# Reading mutations in a nanobody against a ribonuclease P protein

The target is the ribonuclease P protein component from the Nitrospinae/Tectomicrobia group: MRIRRGAEFALVLRKGRKRGNPLFTLHILRTEGAAVRLGVIASRGAGGAVQRNRAKRLLREAFRRLRPGLPPGLDMVAVAKRPLAEAGLSDVEGALRDALDRSGR

The starting nanobody, numbered sequentially along its chain, is: EVQLVESGGGVVQPGRSLRLSCAASGFTFSVAYLHWVRQAPGKGLEWIGNIFFKRVINYNPSLKSLVTISRDDSTNTLYLQMNSLRAEDTAIYYCARANLDVPNFLIDYWGKGTLVTVSS

Structure prediction before any mutation:
Amino acid sequence: MRIRRGAEFALVLRKGRKRGNPLFTLHILRTEGAAVRLGVIASRGAGGAVQRNRAKRLLREAFRRLRPGLPPGLDMVAVAKRPLAEAGLSDVEGALRDALDRSGR
Amino acid sequence: EVQLVESGGGVVQPGRSLRLSCAASGFTFSVAYLHWVRQAPGKGLEWIGNIFFKRVINYNPSLKSLVTISRDDSTNTLYLQMNSLRAEDTAIYYCARANLDVPNFLIDYWGKGTLVTVSS
Repeated sequence: MRIRRGAEFALVLRKGRKRGNPLFTLHILRTEGAAVRLGVIASRGAGGAVQRNRAKRLLREAFRRLRPGLPPGLDMVAVAKRPLAEAGLSDVEGALRDALDRSGR
Repeated sequence: EVQLVESGGGVVQPGRSLRLSCAASGFTFSVAYLHWVRQAPGKGLEWIGNIFFKRVINYNPSLKSLVTISRDDSTNTLYLQMNSLRAEDTAIYYCARANLDVPNFLIDYWGKGTLVTVSS
């Protein structure tokens, strides 16, 4: 489940709670309804085109693995950092789970 | 409570290698962002490098060829391998944990350090 509209990205970035690590920054906004969605931003700071595409793929796959365990009503945006493209999927999944755990505290 | 305890220091001859350990407790080690830092006598702190999960994020460029950082999540232990030691490597070596809840990931916990003396 992806966030696809620019206005939705902007809202999450502006109003969401922010949790970071060396691989990415996660912005988390609670919403009404049941949807659990992720948007991914990978700018030039995250690397070249190949690296940015890999970073997006890693975050989306990690999210897919975690989504069944998440509460309803979440819009999230992950902003990729340069080291992300070189990370393993299990590390990205662990980092994403940790960022979500810290946001619920 | 968070604890970081370095060990493996001592007196070593120039040209030899040494591995330092940092035993960690009181936090979830596998997701921690950890640093090695040293302080030579009469000098300021010198950052050596850092690691997140099993991936070294950065090394100090001036030390990169001499050191290797690794970790073992099954024993909650961080390692610093140092090779071809020289007198200028004499220092107290610290492990440290970054706080992921602050913007610059500032260090929030330091170990007590372990002294390495490189001497003939």

Every structure and outcome here comes from computer prediction, and none has been measured at the bench.

## Round 1: Y33D, I57Y and L100I

The binder's Y33 (CDR1) rests on target P22, its I57 (CDR2) on target P22 and P83, and its L100 (CDR3) on target N21 and R102. What happens when they become aspartate, tyrosine and isoleucine?

Result: Predicted affinity is far lower, and the starting design remains the parent. No reliable pose emerges. A charge beside the nonpolar ring of P22 may be costly, but any of the three mutations could be responsible.

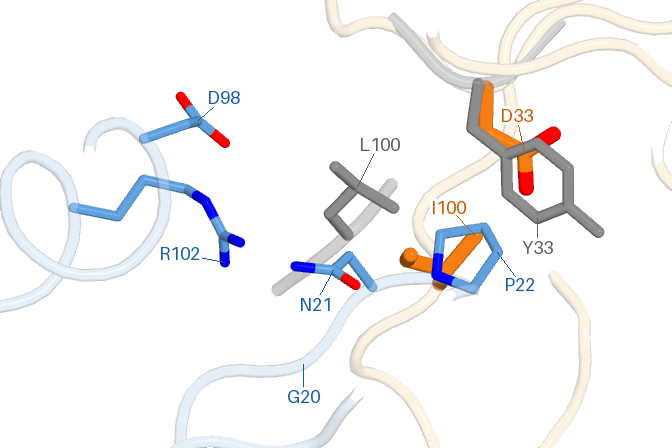
L100I and Y33D are laid onto the parent's pose near target N21, P22 and R102, with old side chains in gray, new ones in orange and target residues in blue. Dashes in these pictures mark polar contacts in a single prediction; the text follows the consensus of the predictions, so the two can differ.

## Round 2: D101W

In CDR3, D101 forms a salt bridge with R102 on a target helix. How does tryptophan fare in its place?

Result: D101W is predicted to diminish binding sharply and is dropped. The binder cannot be placed with confidence. Tryptophan removes the negative charge and adds a bulky double ring, and either change might matter.

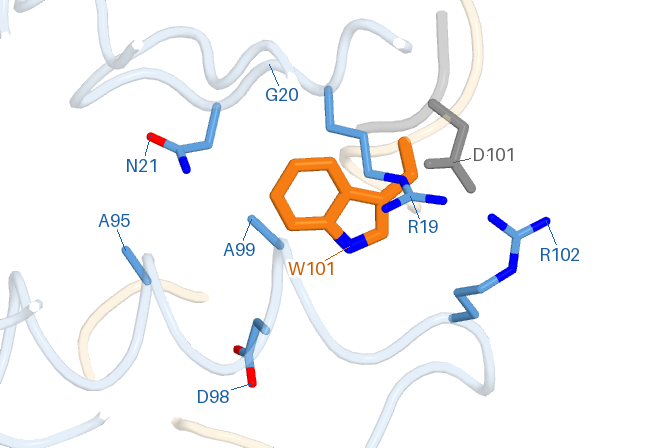
D101W is shown with target residues including R19, D98 and R102.

## Round 3: V31K and F105L

V31 in CDR1 touches target D98, while F105 in CDR3 lies against G20 and N21 on a target strand. What do lysine and leucine do here?

Result: The pair is predicted to be strongly deleterious, so the parent stands. Lysine could in principle pair with D98, but no dependable pose supports that. Leucine may cover the strand less well than a flat ring does.

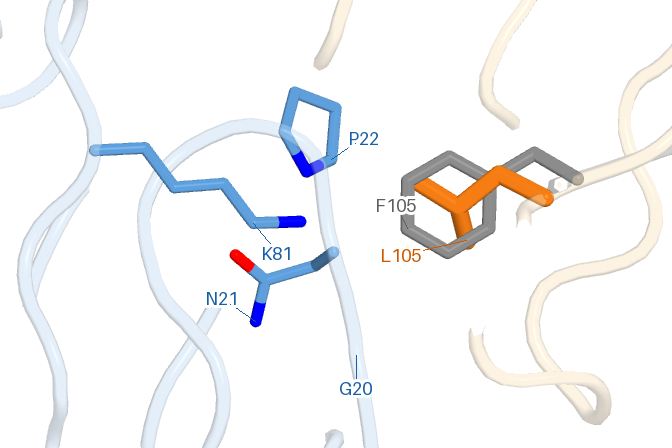
F105L is shown with target G20, N21, P22 and K81.

## Round 4: Y33L and F105G

The binder's Y33 and F105 meet one stretch of the target, the first at P22 and the second at G20 and N21. What follows from making them leucine and glycine?

Result: The variant has much lower predicted affinity and is set aside. Its placement is uncertain. Aromatic rings often sit well against proline and exposed backbone, so losing both plausibly removes useful packing.

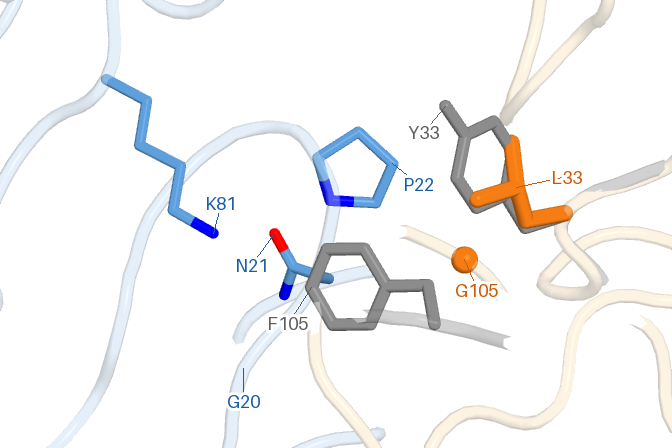
F105G and Y33L are overlaid on the parent's pose beside target G20, N21 and P22.

## Round 5: R55H and L100Y

R55 in CDR2 contacts target E86, and binder L100 contacts target N21 and R102. How do histidine and tyrosine compare?

Result: Together they are predicted to diminish binding greatly, and neither is kept. No trustworthy pose is available to explain why. Histidine is shorter than arginine and mostly uncharged, while tyrosine may need more room than leucine.

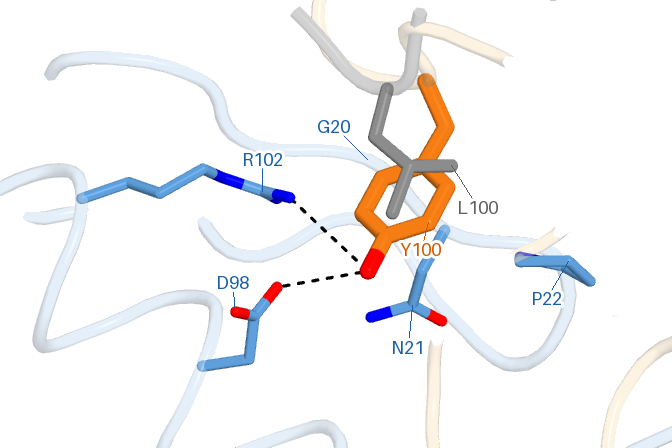
L100Y appears with target N21, D98 and R102.

## Round 6: V31A

Binder V31 sits against D98 on a target helix. What is the effect of trimming it to alanine?

Result: V31A is predicted to boost binding, and this variant becomes the parent. A31 still touches D98, while binder R55 gains a contact with target G88 and a backbone hydrogen bond to target D91. The smaller side chain may let the neighboring CDR2 loop settle closer to the target.

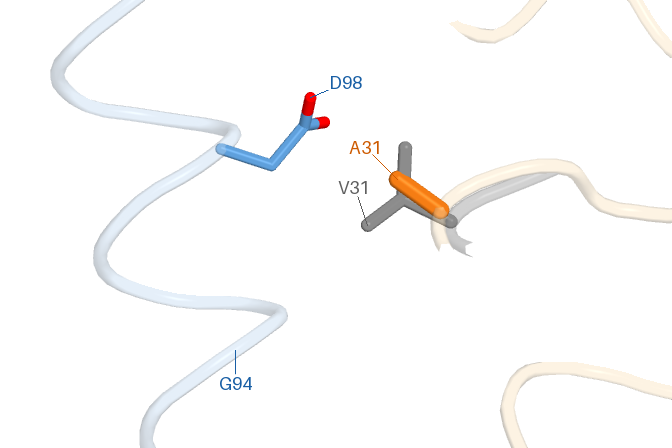
V31A is shown beside target G94 and D98.

## Round 7: K54Y, L100T and F105L

In this parent, K54 in CDR2 only grazes target D91. Binder L100 meets target N21, and binder F105 spans target G20, N21 and P22. What if they become tyrosine, threonine and leucine?

Result: Predicted affinity falls far below the parent's, and the mutations are discarded. The pose is unresolved. Shrinking two nonpolar CDR3 side chains may loosen the fit around N21, although K54Y could also contribute.

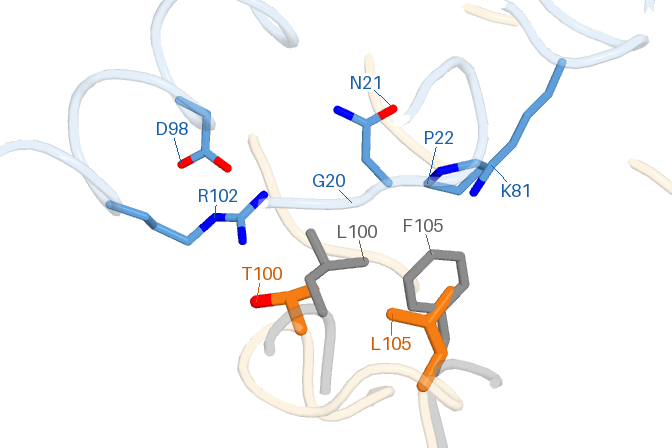
L100T and F105L are laid onto the parent's pose near target G20, N21, P22 and R102.

## Round 8: F53L and F105N

F53 in CDR2 lies along a target helix at D91, G94 and A95, and binder F105 covers target G20 through P22. How does the design respond to leucine and asparagine?

Result: This combination is predicted to be highly deleterious, leaving the parent in place. No convincing complex forms in the prediction. Two patches lose an aromatic ring at once, so their contributions cannot be separated.

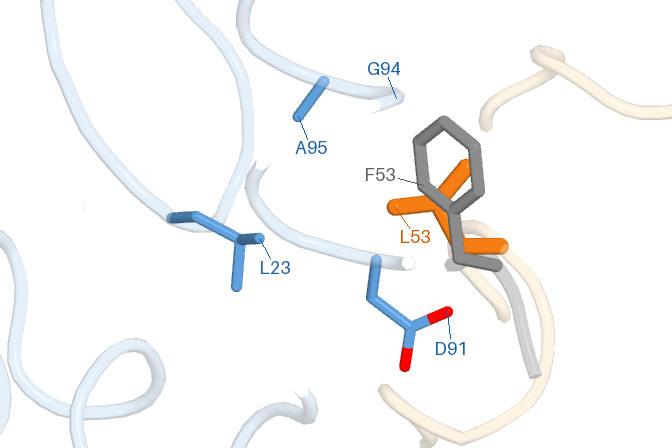
F53L is shown with target L23, D91, G94 and A95.

## Round 9: A31V, L100Q and F105N

Binder A31 touches target D98, while the binder's L100 and F105 gather around target N21. What comes of restoring valine at 31 and putting glutamine and asparagine in CDR3?

Result: A large drop in affinity is predicted, and the parent is retained. The binder's position is unclear. A31V reverses a favorable mutation, and the two amides may pay a price for shedding water where nonpolar side chains sat.

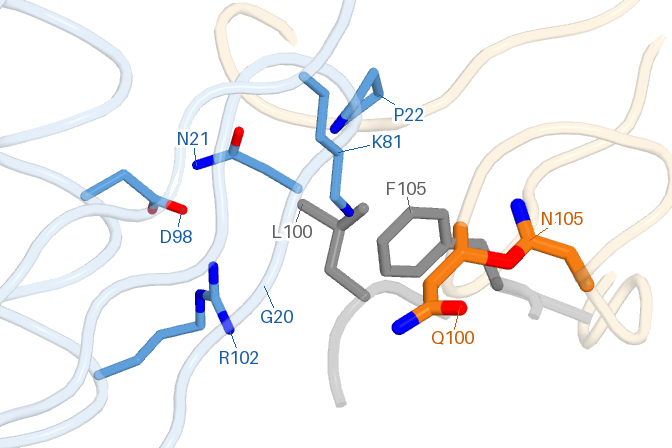
L100Q and F105N are superimposed on the parent's pose near target G20, N21, P22 and R102.

## Round 10: K54P

Binder K54 makes only glancing contact with target D91. What does proline do at this position?

Result: K54P is predicted to diminish binding severely and is not carried forward. There is no reliable pose, and so faint a contact hardly explains the loss. Proline restricts the backbone, which may disturb CDR2 in this parent's sequence.

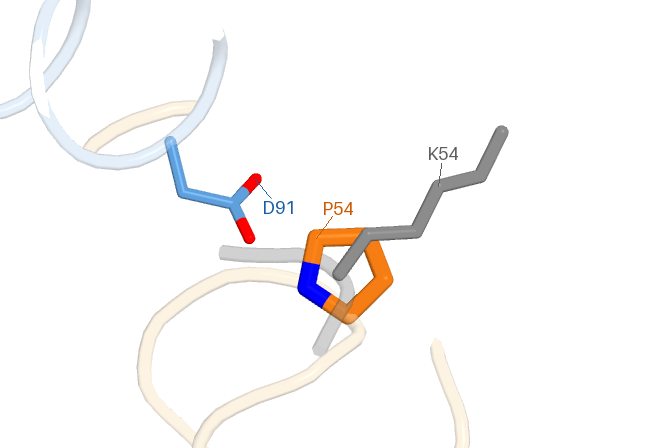
K54P is shown next to target D91.

## Round 11: F53W and L100T

Binder F53 meets target D91, G94 and A95, and binder L100 meets target N21. What happens when the first grows to tryptophan and the second shrinks to threonine?

Result: Predicted affinity is much lower, so the parent stays. The docking is uncertain. Tryptophan might crowd the helix, or threonine might give up useful packing; L100T also appears in the unfavorable round 7.

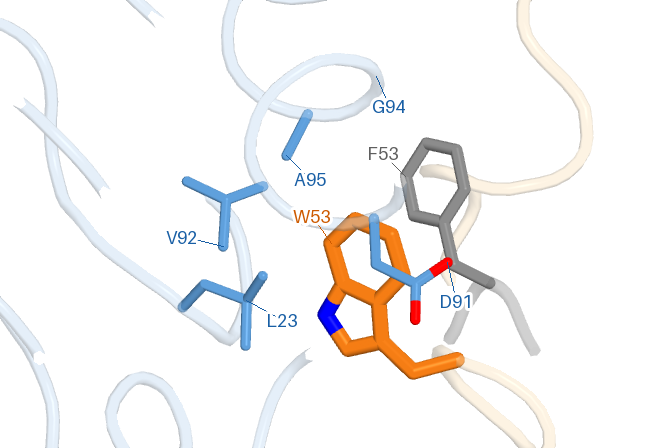
F53W appears with target L23, D91, G94 and A95.

## Round 12: D101Y and L106P

Binder D101 has its salt bridge to target R102, whereas L106, also in CDR3, has no lasting contact with the target. What do tyrosine and proline bring?

Result: The pair is predicted to be beneficial and joins V31A in the new parent. Y101 lies against R102, and binder L100 gains a backbone hydrogen bond to that arginine. P106 makes no steady contact, and binder R55 loses touch with target G88.

An aromatic ring can stack on arginine, and tyrosine may fit where the larger tryptophan does not. Alternatively, proline may help by shaping CDR3. Neither mutation is tested alone.

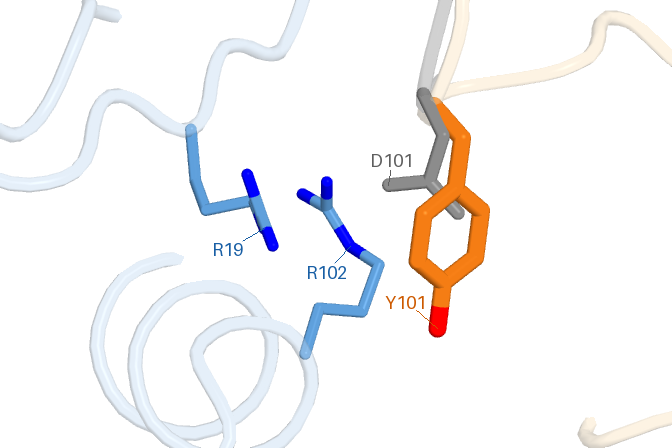
D101Y is shown with target R19 and R102.

## Round 13: A31V and K54P

Binder A31 rests against target D98, and binder K54 brushes target D91. How do valine and proline fare alongside the altered CDR3?

Result: They are predicted to be strongly deleterious, and the parent is unchanged. No dependable pose is found. The outcome agrees with rounds 6 and 10, where alanine outranks valine and K54P alone is unfavorable.

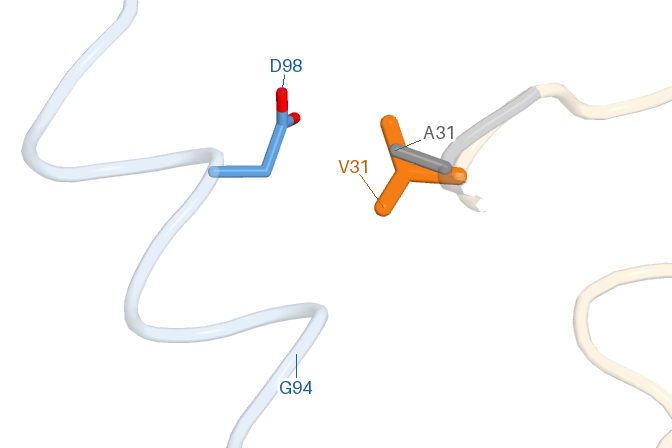
A31V is shown beside target G94 and D98.

## Round 14: F52V, K54Y and R55H

F52 in CDR2 reaches target N21, P22, L23 and A95. Binder K54 skims target D91, to which binder R55 makes a backbone hydrogen bond. What follows from substituting valine, tyrosine and histidine?

Result: The trio is predicted to diminish binding greatly and is rejected. The complex is poorly defined. Valine may be too short to bridge the target's loop and helix, though both other mutations also occur in earlier unfavorable variants.

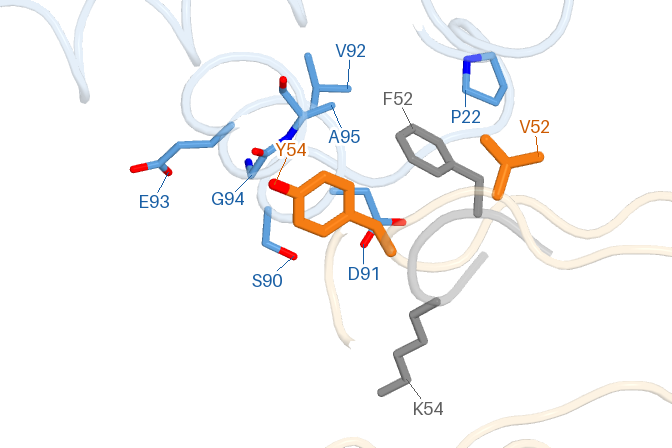
F52V and K54Y are laid onto the parent's pose near target P22, D91 and A95.

## Round 15: Y33L, L100G and F105N

Binder Y33 touches target P22, and binder F105 covers target G20 through P22. Binder L100 contacts target N21 and R102, with a backbone hydrogen bond to the latter. What if positions 33, 100 and 105 become leucine, glycine and asparagine?

Result: With far lower predicted affinity, the variant does not replace the parent. It has no settled pose, plausibly because much of the nonpolar surface around N21 and P22 disappears at once.

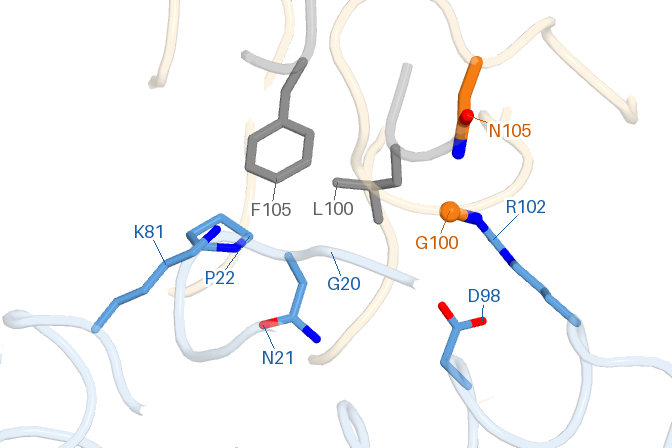
L100G and F105N are shown with target G20, N21, P22 and R102.

## Round 16: F52E, F53M and R55N

Binder F52 spans target N21 through L23 and A95, binder F53 lies on target D91, G94 and A95, and binder R55 has its backbone hydrogen bond to D91. How do glutamate, methionine and asparagine compare?

Result: These mutations are predicted to be severely deleterious and are dropped. The binder cannot be positioned reliably. A charge facing the largely nonpolar patch under F52 is a likely burden, though its effect is not isolated.

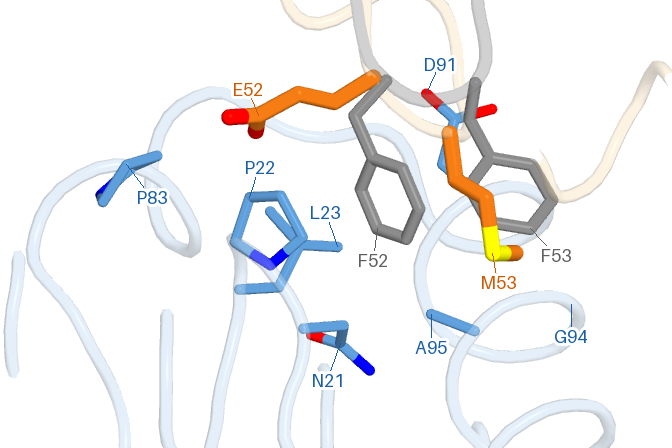
F52E and F53M are overlaid on the parent's pose near target P22, L23, D91 and A95.

## Round 17: F53A, K54P and Y101D

Binder F53 covers target D91, G94 and A95, binder K54 grazes D91, and binder Y101 leans on target R102. What happens with alanine, proline and a return to aspartate?

Result: Predicted affinity is higher, and all three mutations are kept. A53 touches only D91, which P54 just brushes. D101 regains its salt bridge to R102, while binder L100 loses its backbone hydrogen bond there.

The contacts do not explain why proline is now tolerated. Perhaps a small neighbor at 53 lets the constrained loop fit where phenylalanine would not. The salt bridge may also help, but no single mutation can take the credit.

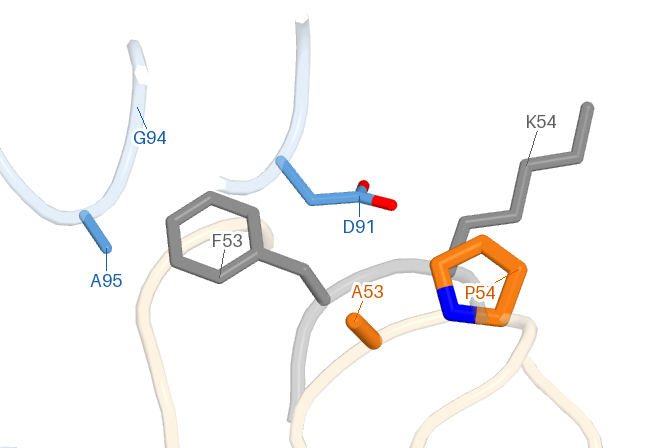
F53A and K54P are shown with target D91, G94 and A95.

## The resulting design

The best design overall comes from round 17 and carries V31A, F53A, K54P and L106P. Its predicted affinity is far higher than the starting design's, and its interface is modelled with confidence.

Its sequence is: EVQLVESGGGVVQPGRSLRLSCAASGFTFSAAYLHWVRQAPGKGLEWIGNIFAPRVINYNPSLKSLVTISRDDSTNTLYLQMNSLRAEDTAIYYCARANLDVPNFPIDYWGKGTLVTVSS

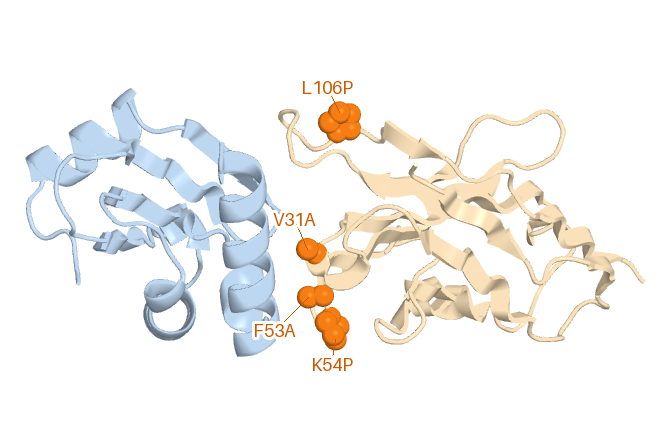
The whole final complex is shown with the target in pale blue, the binder in pale orange and the side chains that differ from the start as orange spheres.

## What does this target want from a binder?

The predictions favor aromatic and nonpolar cover over target G20 through L23, supplied by the binder's Y33, F52, L100 and F105. Binder F52 also reaches target A95, and binder V56 contacts target L23 and A87. Every variant altering 33, 52, 100 or 105 fares far worse, although each carries more than one mutation.

Facing the target helix around D91 and D98, the predictions favor small side chains: alanine at binder position 31, supported by a single mutation, and alanine at 53, supported only in combination. Target R102 pairs with aspartate at binder position 101, with tyrosine also accommodated alongside P106.

They argue against tryptophan at 101, against shrinking or adding polarity to the residues around target N21 and P22, and against proline at 54 while phenylalanine remains at 53.